Reshaping an antibody Fv against a Flavobacteriaceae histidine kinase

The starting design was an antibody Fv seated on a largely helical surface of a Flavobacteriaceae histidine kinase, possibly a single domain of the protein. Nothing here was measured: the structures and the effects on binding were all computed.

Target: MDKPSLIYINKLSNGDEAFFKRLINVINIEFPQEKELYYYNINTNKYDIAADSVHKLKHKISILSFETGYQIASQHEDNLRAGNNTLAEEFDRVLILITKFLISL

Starting Fv: VH: QVQLQQSGAEVMKPGASVKISCKGTGYIFTSDDIEWVKQRPGHGLERIGEIDPYYGETNYNEKFRGKATFTADKSSKTAYMQLSSLTSEDSAVYYCARENYRRPDGLYWGQGTSVTVSS VL: DVLMTQTPLSLPVSLGDQASISCRSSQSLANLLGDTYLEWYLQKPGQSPKLLIYKVSNRASGVPDRFSGSGSGTDFTLKISRVEAEDLGVYYCFQRLLSFFTFGGGTKLEIK

Backbone model:
Amino acid sequence: MDKPSLIYINKLSNGDEAFFKRLINVINIEFPQEKELYYYNINTNKYDIAADSVHKLKHKISILSFETGYQIASQHEDNLRAGNNTLAEEFDRVLILITKFLISL
Amino acid sequence: QVQLQQSGAEVMKPGASVKISCKGTGYIFTSDDIEWVKQRPGHGLERIGEIDPYYGETNYNEKFRGKATFTADKSSKTAYMQLSSLTSEDSAVYYCARENYRRPDGLYWGQGTSVTVSS
Amino acid sequence: DVLMTQTPLSLPVSLGDQASISCRSSQSLANLLGDTYLEWYLQKPGQSPKLLIYKVSNRASGVPDRFSGSGSGTDFTLKISRVEAEDLGVYYCFQRLLSFFTFGGGTKLEIK
Repeated sequence: MDKPSLIYINKLSNGDEAFFKRLINVINIEFPQEKELYYYNINTNKYDIAADSVHKLKHKISILSFETGYQIASQHEDNLRAGNNTLAEEFDRVLILITKFLISL
Repeated sequence: QVQLQQSGAEVMKPGASVKISCKGTGYIFTSDDIEWVKQRPGHGLERIGEIDPYYGETNYNEKFRGKATFTADKSSKTAYMQLSSLTSEDSAVYYCARENYRRPDGLYWGQGTSVTVSS
Repeated sequence: DVLMTQTPLSLPVSLGDQASISCRSSQSLANLLGDTYLEWYLQKPGQSPKLLIYKVSNRASGVPDRFSGSGSGTDFTLKISRVEAEDLGVYYCFQRLLSFFTFGGGTKLEIK
């Protein structure tokens, strides 16, 4: 399993420090809120609402160059909209890896 | 309610090995790393290392490499630390601790396990 | 390794006094996102450490508002506005930036 990185963020910002800081700030503000909402809804079996959170979290996963995480999230979103949570444990691991990465920055 | 329950006190002879357990309840055991910490009187708190129970990956403080060995059993939700070739310097209270990576708000500690090595 | 230096090592107080404990790190504890992973723990005799403050200034659940944390970069402070008997014990600062956690040497808060 690959890991989150700043490869895409660095490429996208291309030396523009202000744009880099804006991308980082978006992640810092949105990821914790989206993660919290996801866990609330998955733990109360509100799969359609949880899928909306997974959809938003996929944008952060993509920005962090986490390809395996994105594939898991895409399938988990589809599964949740179909009423099943078979990838919930795997997606939990994706979020944990991102959380560990963000702490370490 | 999240709890880390550690095994009871051990009195050991020099040269022996001891295995300390740390059972996690009230959370998804594989979601968080388990940290191991040593406390001797007058030495404060000293990190031994950690284990990722999902992958079984370990990271040891170099001071404890070869002294401590970590394992984890997903089915029993229990992490283990084995201390080998015990000496009086290994007499301490040993803690396990975890972090909730869903809401990272510090470490959650077990109650500690006292190990006494008779010289 | 990140070195964590606490002062004082011992802090005798009377009940109701204000107490102040300093923690200094050998390098900045801020990550790229601007979060600073500096924590404070209280250990009472015969007990495990208990979290008081995380991310410099956030009180853990159930911690009274007489506890406050502050600081940035390499200099951090824990304050207790009115010391109560239940506050006595050893206070540790703790950094958990990157994979190697380190603790300060501890500050014993005790009655004069």

Numbering runs sequentially along each chain, and residues without a VH or VL label belong to the target. VH Asp33 formed a salt bridge with Lys100, VH Asp52 bridged Arg93 and Lys100, and VH Tyr54 and Tyr55 rested on Arg93. CDR-H3 reached from Lys35 and Tyr39 across to Ile103, while CDR-L1 covered Ile24, Asn28 and the C-terminal residues. Each step was made on the best design so far, the baseline, and compared with it.

The first step, tyrosine in place of VH Arg102, was predicted to diminish binding. The CDR-H3 arginine had paired with Asp92, lain against Tyr39 and made a backbone hydrogen bond to Lys35. The variant could not be placed confidently, but losing the charge that complements Asp92 was a likely cost.

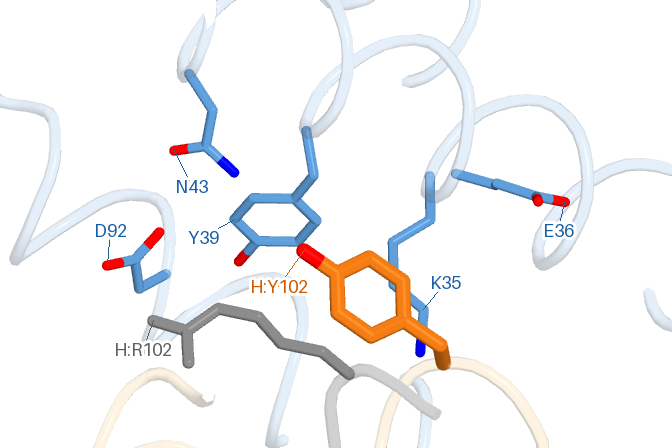
Tyrosine in place of VH Arg102 near Lys35, Tyr39 and Asp92, with the old side chain gray, the new one orange and target residues blue. Only one of the repeated predictions is pictured each time, with dashes for its possible hydrogen bonds; the description keeps to bonds found in a majority of the models.

Asparagine in place of VL Asp35 was predicted to boost binding and entered the baseline. The CDR-L1 aspartate had only grazed Asn28, whereas asparagine hydrogen-bonded to it. An amide can both donate and accept, and probably suited this neutral partner better than a carboxylate.

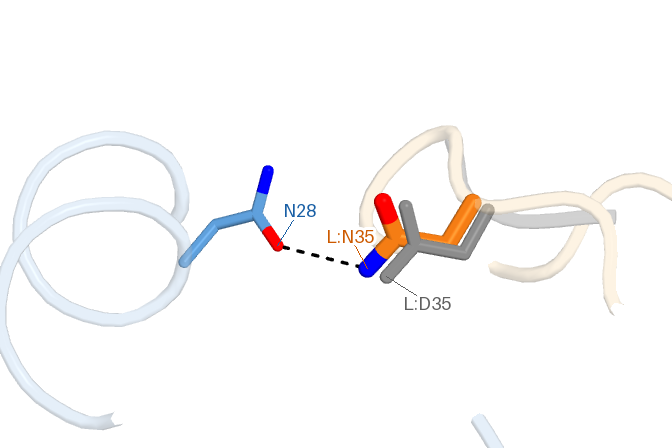
Asparagine in place of VL Asp35, beside Asn28.

Valine in place of VH Pro104 also boosted predicted binding, and was kept. Both residues sat against Ile103, so the contacts did not explain the gain. A branched side chain may have fitted better, or removing proline may have freed CDR-H3.

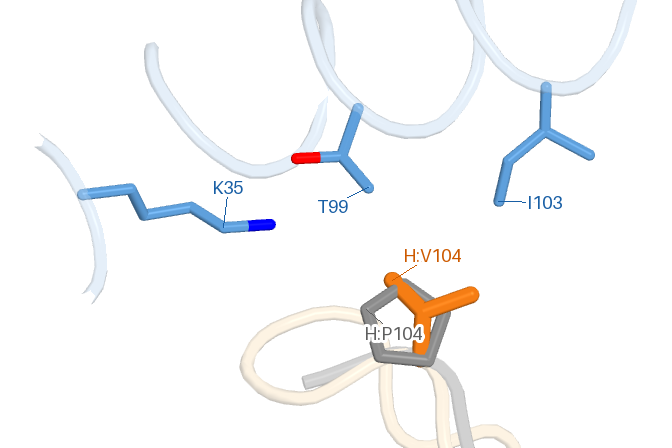
Valine in place of VH Pro104, with Lys35, Thr99 and Ile103.

With aspartate in place of VH Tyr101, predicted binding fell sharply. The ring had lain across Ile96, Thr99, Lys100 and Ile103, with its backbone hydrogen-bonded to Lys35. No reliable pose emerged for the variant; presumably a small, charged group was a poor cover for this mostly nonpolar patch.

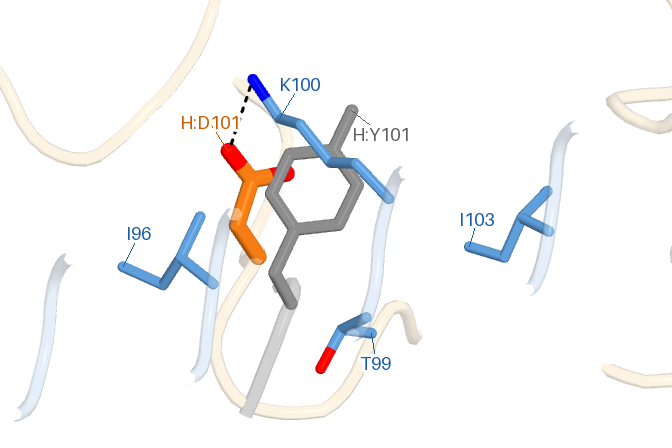
Aspartate in place of VH Tyr101, among Ile96, Thr99, Lys100 and Ile103.

Tryptophan in place of VH Tyr54 left predicted binding about the same, and the baseline stood. The larger CDR-H2 ring leaned on Arg93 as tyrosine had and found no new partner. Elsewhere, VL Asn31 lost its packing against Leu105.

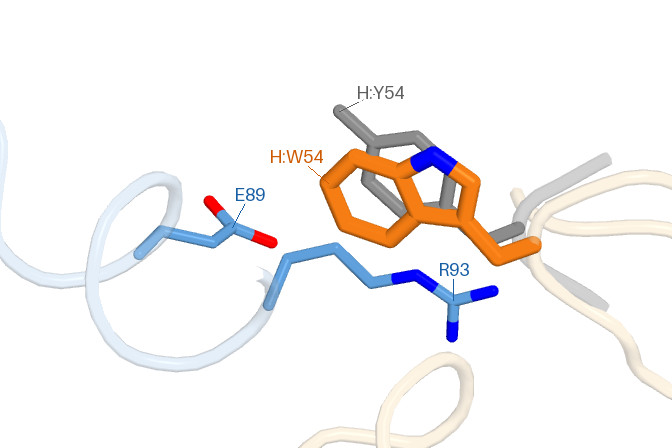
Tryptophan in place of VH Tyr54, near Glu89 and Arg93.

Proline in place of VH Tyr54 likewise made little predicted difference and was not adopted. It scarcely reached Arg93, and the model lost the VH Asp52 bridge to Lys100, the VH Arg102 bond to Lys35 and the VH Val104 contact with Ile103. Why those losses cost so little was unclear, but an aromatic ring seemed dispensable here.

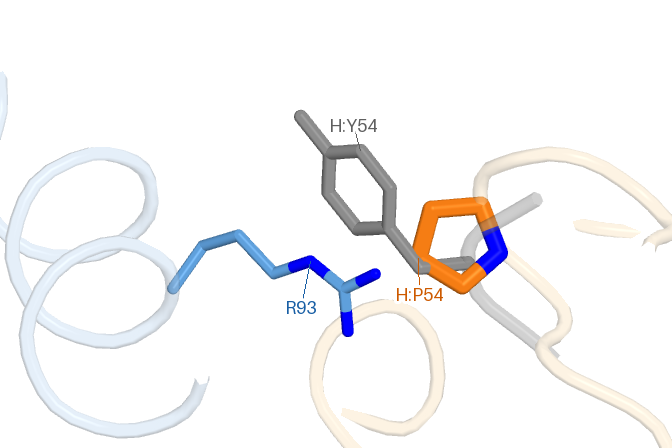
Proline in place of VH Tyr54, beside Arg93.

Aspartate in place of VL Leu32 was predicted to diminish binding greatly. The leucine had nestled against the terminal Leu105, their backbones joined by a hydrogen bond. The variant's pose was uncertain, though a carboxylate would be expected to sit badly against that hydrophobic side chain.

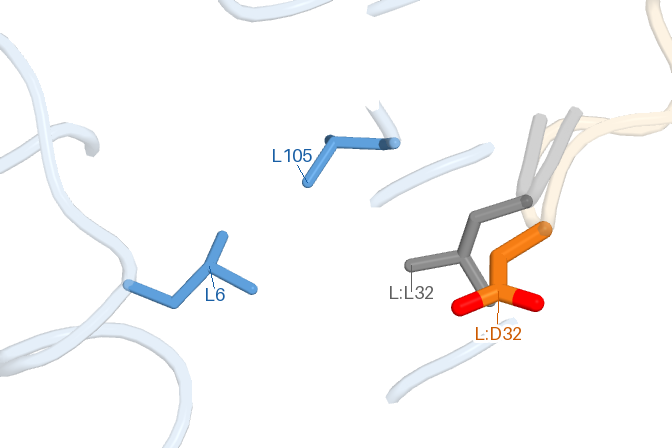
Aspartate in place of VL Leu32, near Leu6 and Leu105.

Glutamine in place of VL Asn35 diminished predicted binding, so asparagine stayed. The hydrogen bond to Asn28 survived. Across the interface, VH Tyr55 left Arg93 for Lys3 and the backbone of Met1, and VH Glu57 gained a salt bridge to Lys3. The longer amide may have made its bond less comfortably, although the contacts did not settle this.

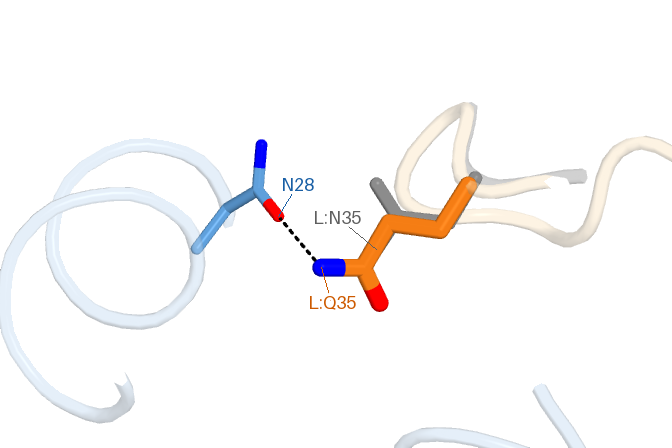
Glutamine in place of VL Asn35, beside Asn28.

The next step combined proline in place of VH Arg102 with asparagine in place of VL Leu33, arginine in place of VL Tyr37 and phenylalanine in place of VL Leu98. It was predicted to diminish binding severely, and gave no dependable pose. The substitutions removed the charge facing Asp92, the leucine lying on Ile24, Asn28, Leu102 and Leu105, and the ring on Ile103, and altered a contact with Ser104. No single one could be blamed.

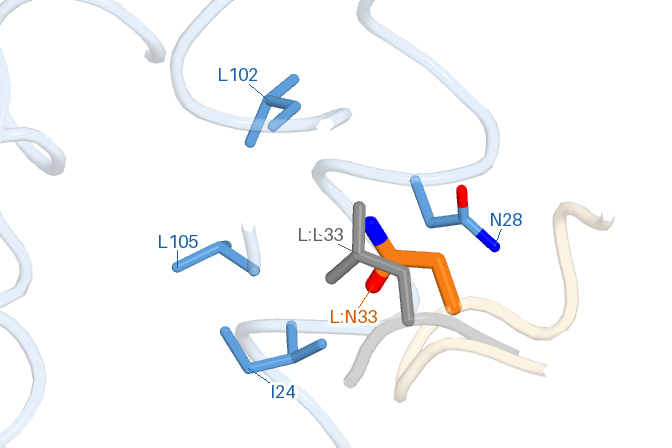
Asparagine in place of VL Leu33, with the variant overlaid on the earlier pose, near Ile24, Asn28, Leu102 and Leu105.

Aspartate in place of VH Tyr55 was predicted to boost binding and joined the baseline. Where the ring had simply rested on Arg93, the carboxylate formed a salt bridge. Together with VH Asp52, it probably gave that arginine a better-matched, acidic surrounding.

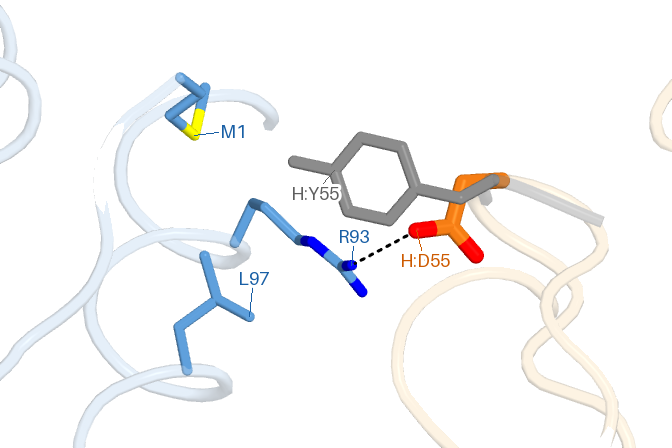
Aspartate in place of VH Tyr55, with Met1, Arg93 and Leu97.

Histidine in place of VH Tyr101 diminished predicted binding and was set aside. It kept the backbone bond to Lys35 and still touched Ile96 and Lys100, but lost Thr99 and Ile103. The smaller, more polar ring apparently covered too little of the patch.

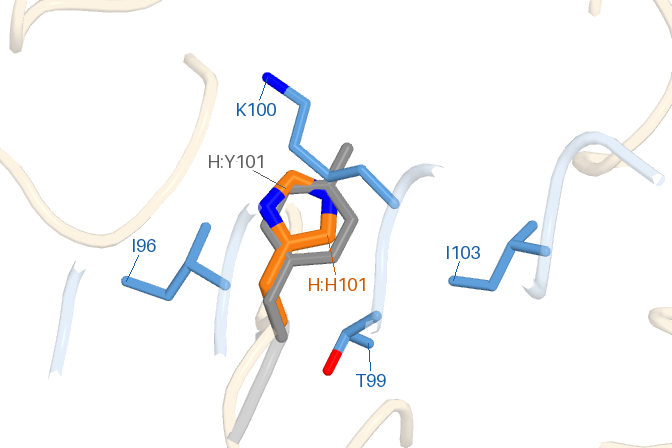
Histidine in place of VH Tyr101, among Ile96, Thr99, Lys100 and Ile103.

With phenylalanine in place of VH Tyr101, predicted binding was essentially unchanged, and tyrosine remained in the baseline. All the contacts were preserved. Taken with aspartate and histidine, this suggested that the hydrophobic ring mattered and the hydroxyl did not.

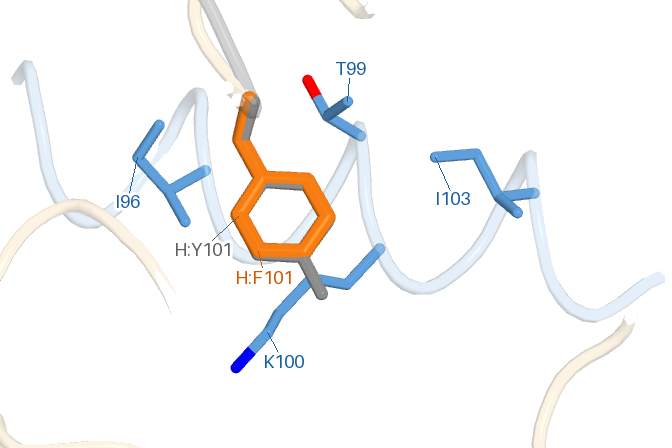
Phenylalanine in place of VH Tyr101, against Ile96, Thr99, Lys100 and Ile103.

Another step put serine in place of VH Thr30, asparagine in place of VH Asp52, glycine in place of VH Asp55 and glutamine in place of VH Arg102. Predicted binding dropped steeply. VH positions 30, 52 and 55 lost touch with the target, taking their bridges to Arg93 and Lys100 with them. The glutamine held Lys35 and Tyr39 but had no salt bridge to Asp92. VH Ser31 also lost its hydrogen bond to Asp92, and VL Asn31 its packing on Leu105, while VH Lys74 gained a bridge to Glu89. The lost charge pairs were the likely cause, though their shares could not be separated.

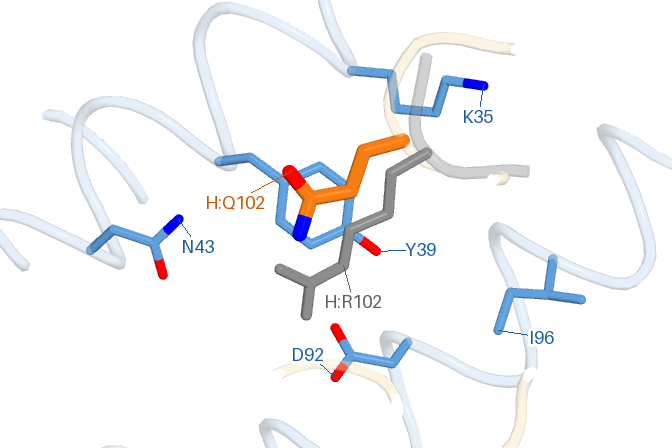
Glutamine in place of VH Arg102, near Lys35, Tyr39, Asp92 and Ile96.

Tryptophan in place of VL Leu33 was predicted to diminish binding, and leucine stayed. The indole retained leucine's packing partners and also reached Leu6, Ile27 and the target's Phe101, while VL Leu98 regained Ser104. However, the backbone hydrogen bond to Asn28 gave way to a bond with the Leu102 backbone. Wider contact was evidently not a better fit, perhaps because the bulk displaced CDR-L1.

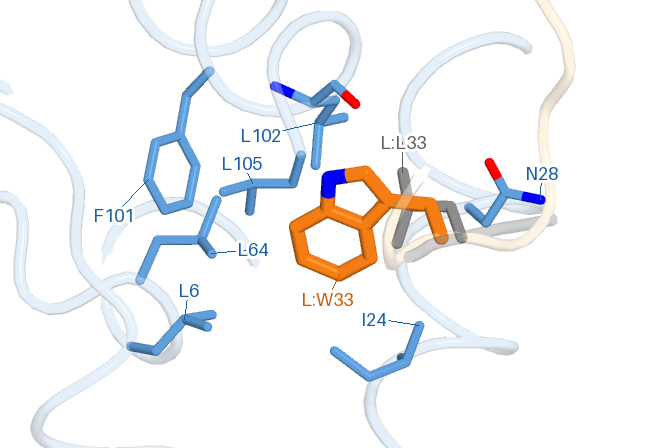
Tryptophan in place of VL Leu33, among Leu6, Ile24, Asn28, Phe101, Leu102 and Leu105 of the target.

Proline in place of VH Asn100 and phenylalanine in place of VH Tyr101 were then combined with glycine in place of VL Leu98 and arginine in place of VL Phe101. The set was predicted to boost binding and became the baseline. VH Phe101 kept tyrosine's contacts, and VL Gly98 brushed Ile103 and Ser104, where the leucine by then had no stable contact. The other positions had no steady partner before or after. Since phenylalanine alone had been neutral, the gain probably involved the other substitutions, perhaps through loop shape.

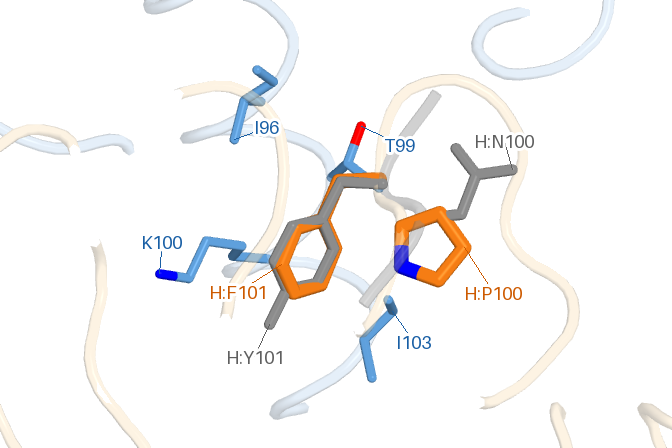
Phenylalanine in place of VH Tyr101 and proline in place of VH Asn100, near Ile96, Thr99, Lys100 and Ile103.

Serine in place of VL Leu97 boosted predicted binding and was retained. Neither residue made lasting contact with the target, so any effect of this CDR-L3 position was presumably indirect.

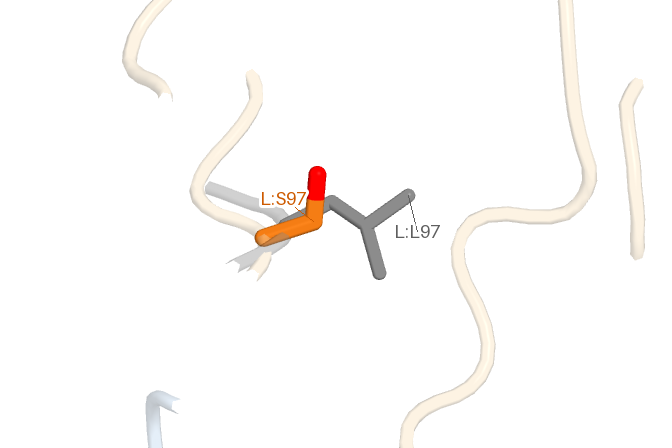
Serine in place of VL Leu97, with no target residue close enough to draw.

That design was the best overall, with a confidently modelled interface and far better predicted binding than the start. It carried VH Asp55, Pro100, Phe101 and Val104, and VL Asn35, Ser97, Gly98 and Arg101.

Final Fv: VH: QVQLQQSGAEVMKPGASVKISCKGTGYIFTSDDIEWVKQRPGHGLERIGEIDPYDGETNYNEKFRGKATFTADKSSKTAYMQLSSLTSEDSAVYYCAREPFRRVDGLYWGQGTSVTVSS VL: DVLMTQTPLSLPVSLGDQASISCRSSQSLANLLGNTYLEWYLQKPGQSPKLLIYKVSNRASGVPDRFSGSGSGTDFTLKISRVEAEDLGVYYCFQRSGSFRTFGGGTKLEIK

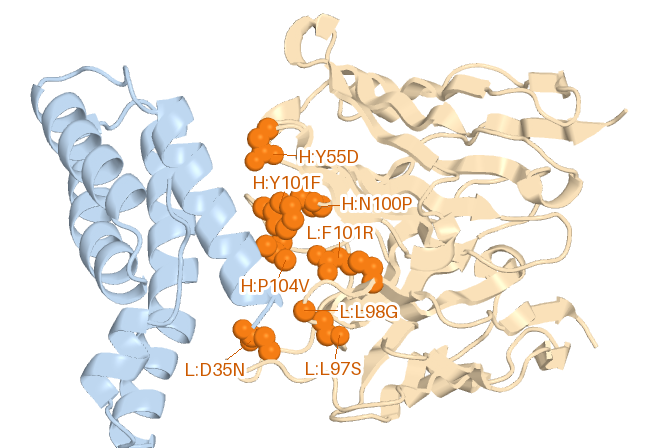
The final complex, with the target pale blue, the Fv pale orange and side chains that differ from the start as orange spheres.

The predictions favored matched charges on the VH side: aspartates at VH 33, 52 and 55 facing Arg93 and Lys100, and arginine at VH 102 facing Asp92. They favored phenylalanine or tyrosine at VH 101 over the patch from Ile96 to Ile103, with valine at VH 104 alongside, while VH 54 was permissive. In CDR-L1 they favored leucines at VL 32 and 33 against the hydrophobic surface around Leu105, and a short amide at VL 35 for Asn28. They argued against putting charged or polar groups on the nonpolar patches, removing the charge pairs, and enlarging VL 33 or 35, even when that added contacts.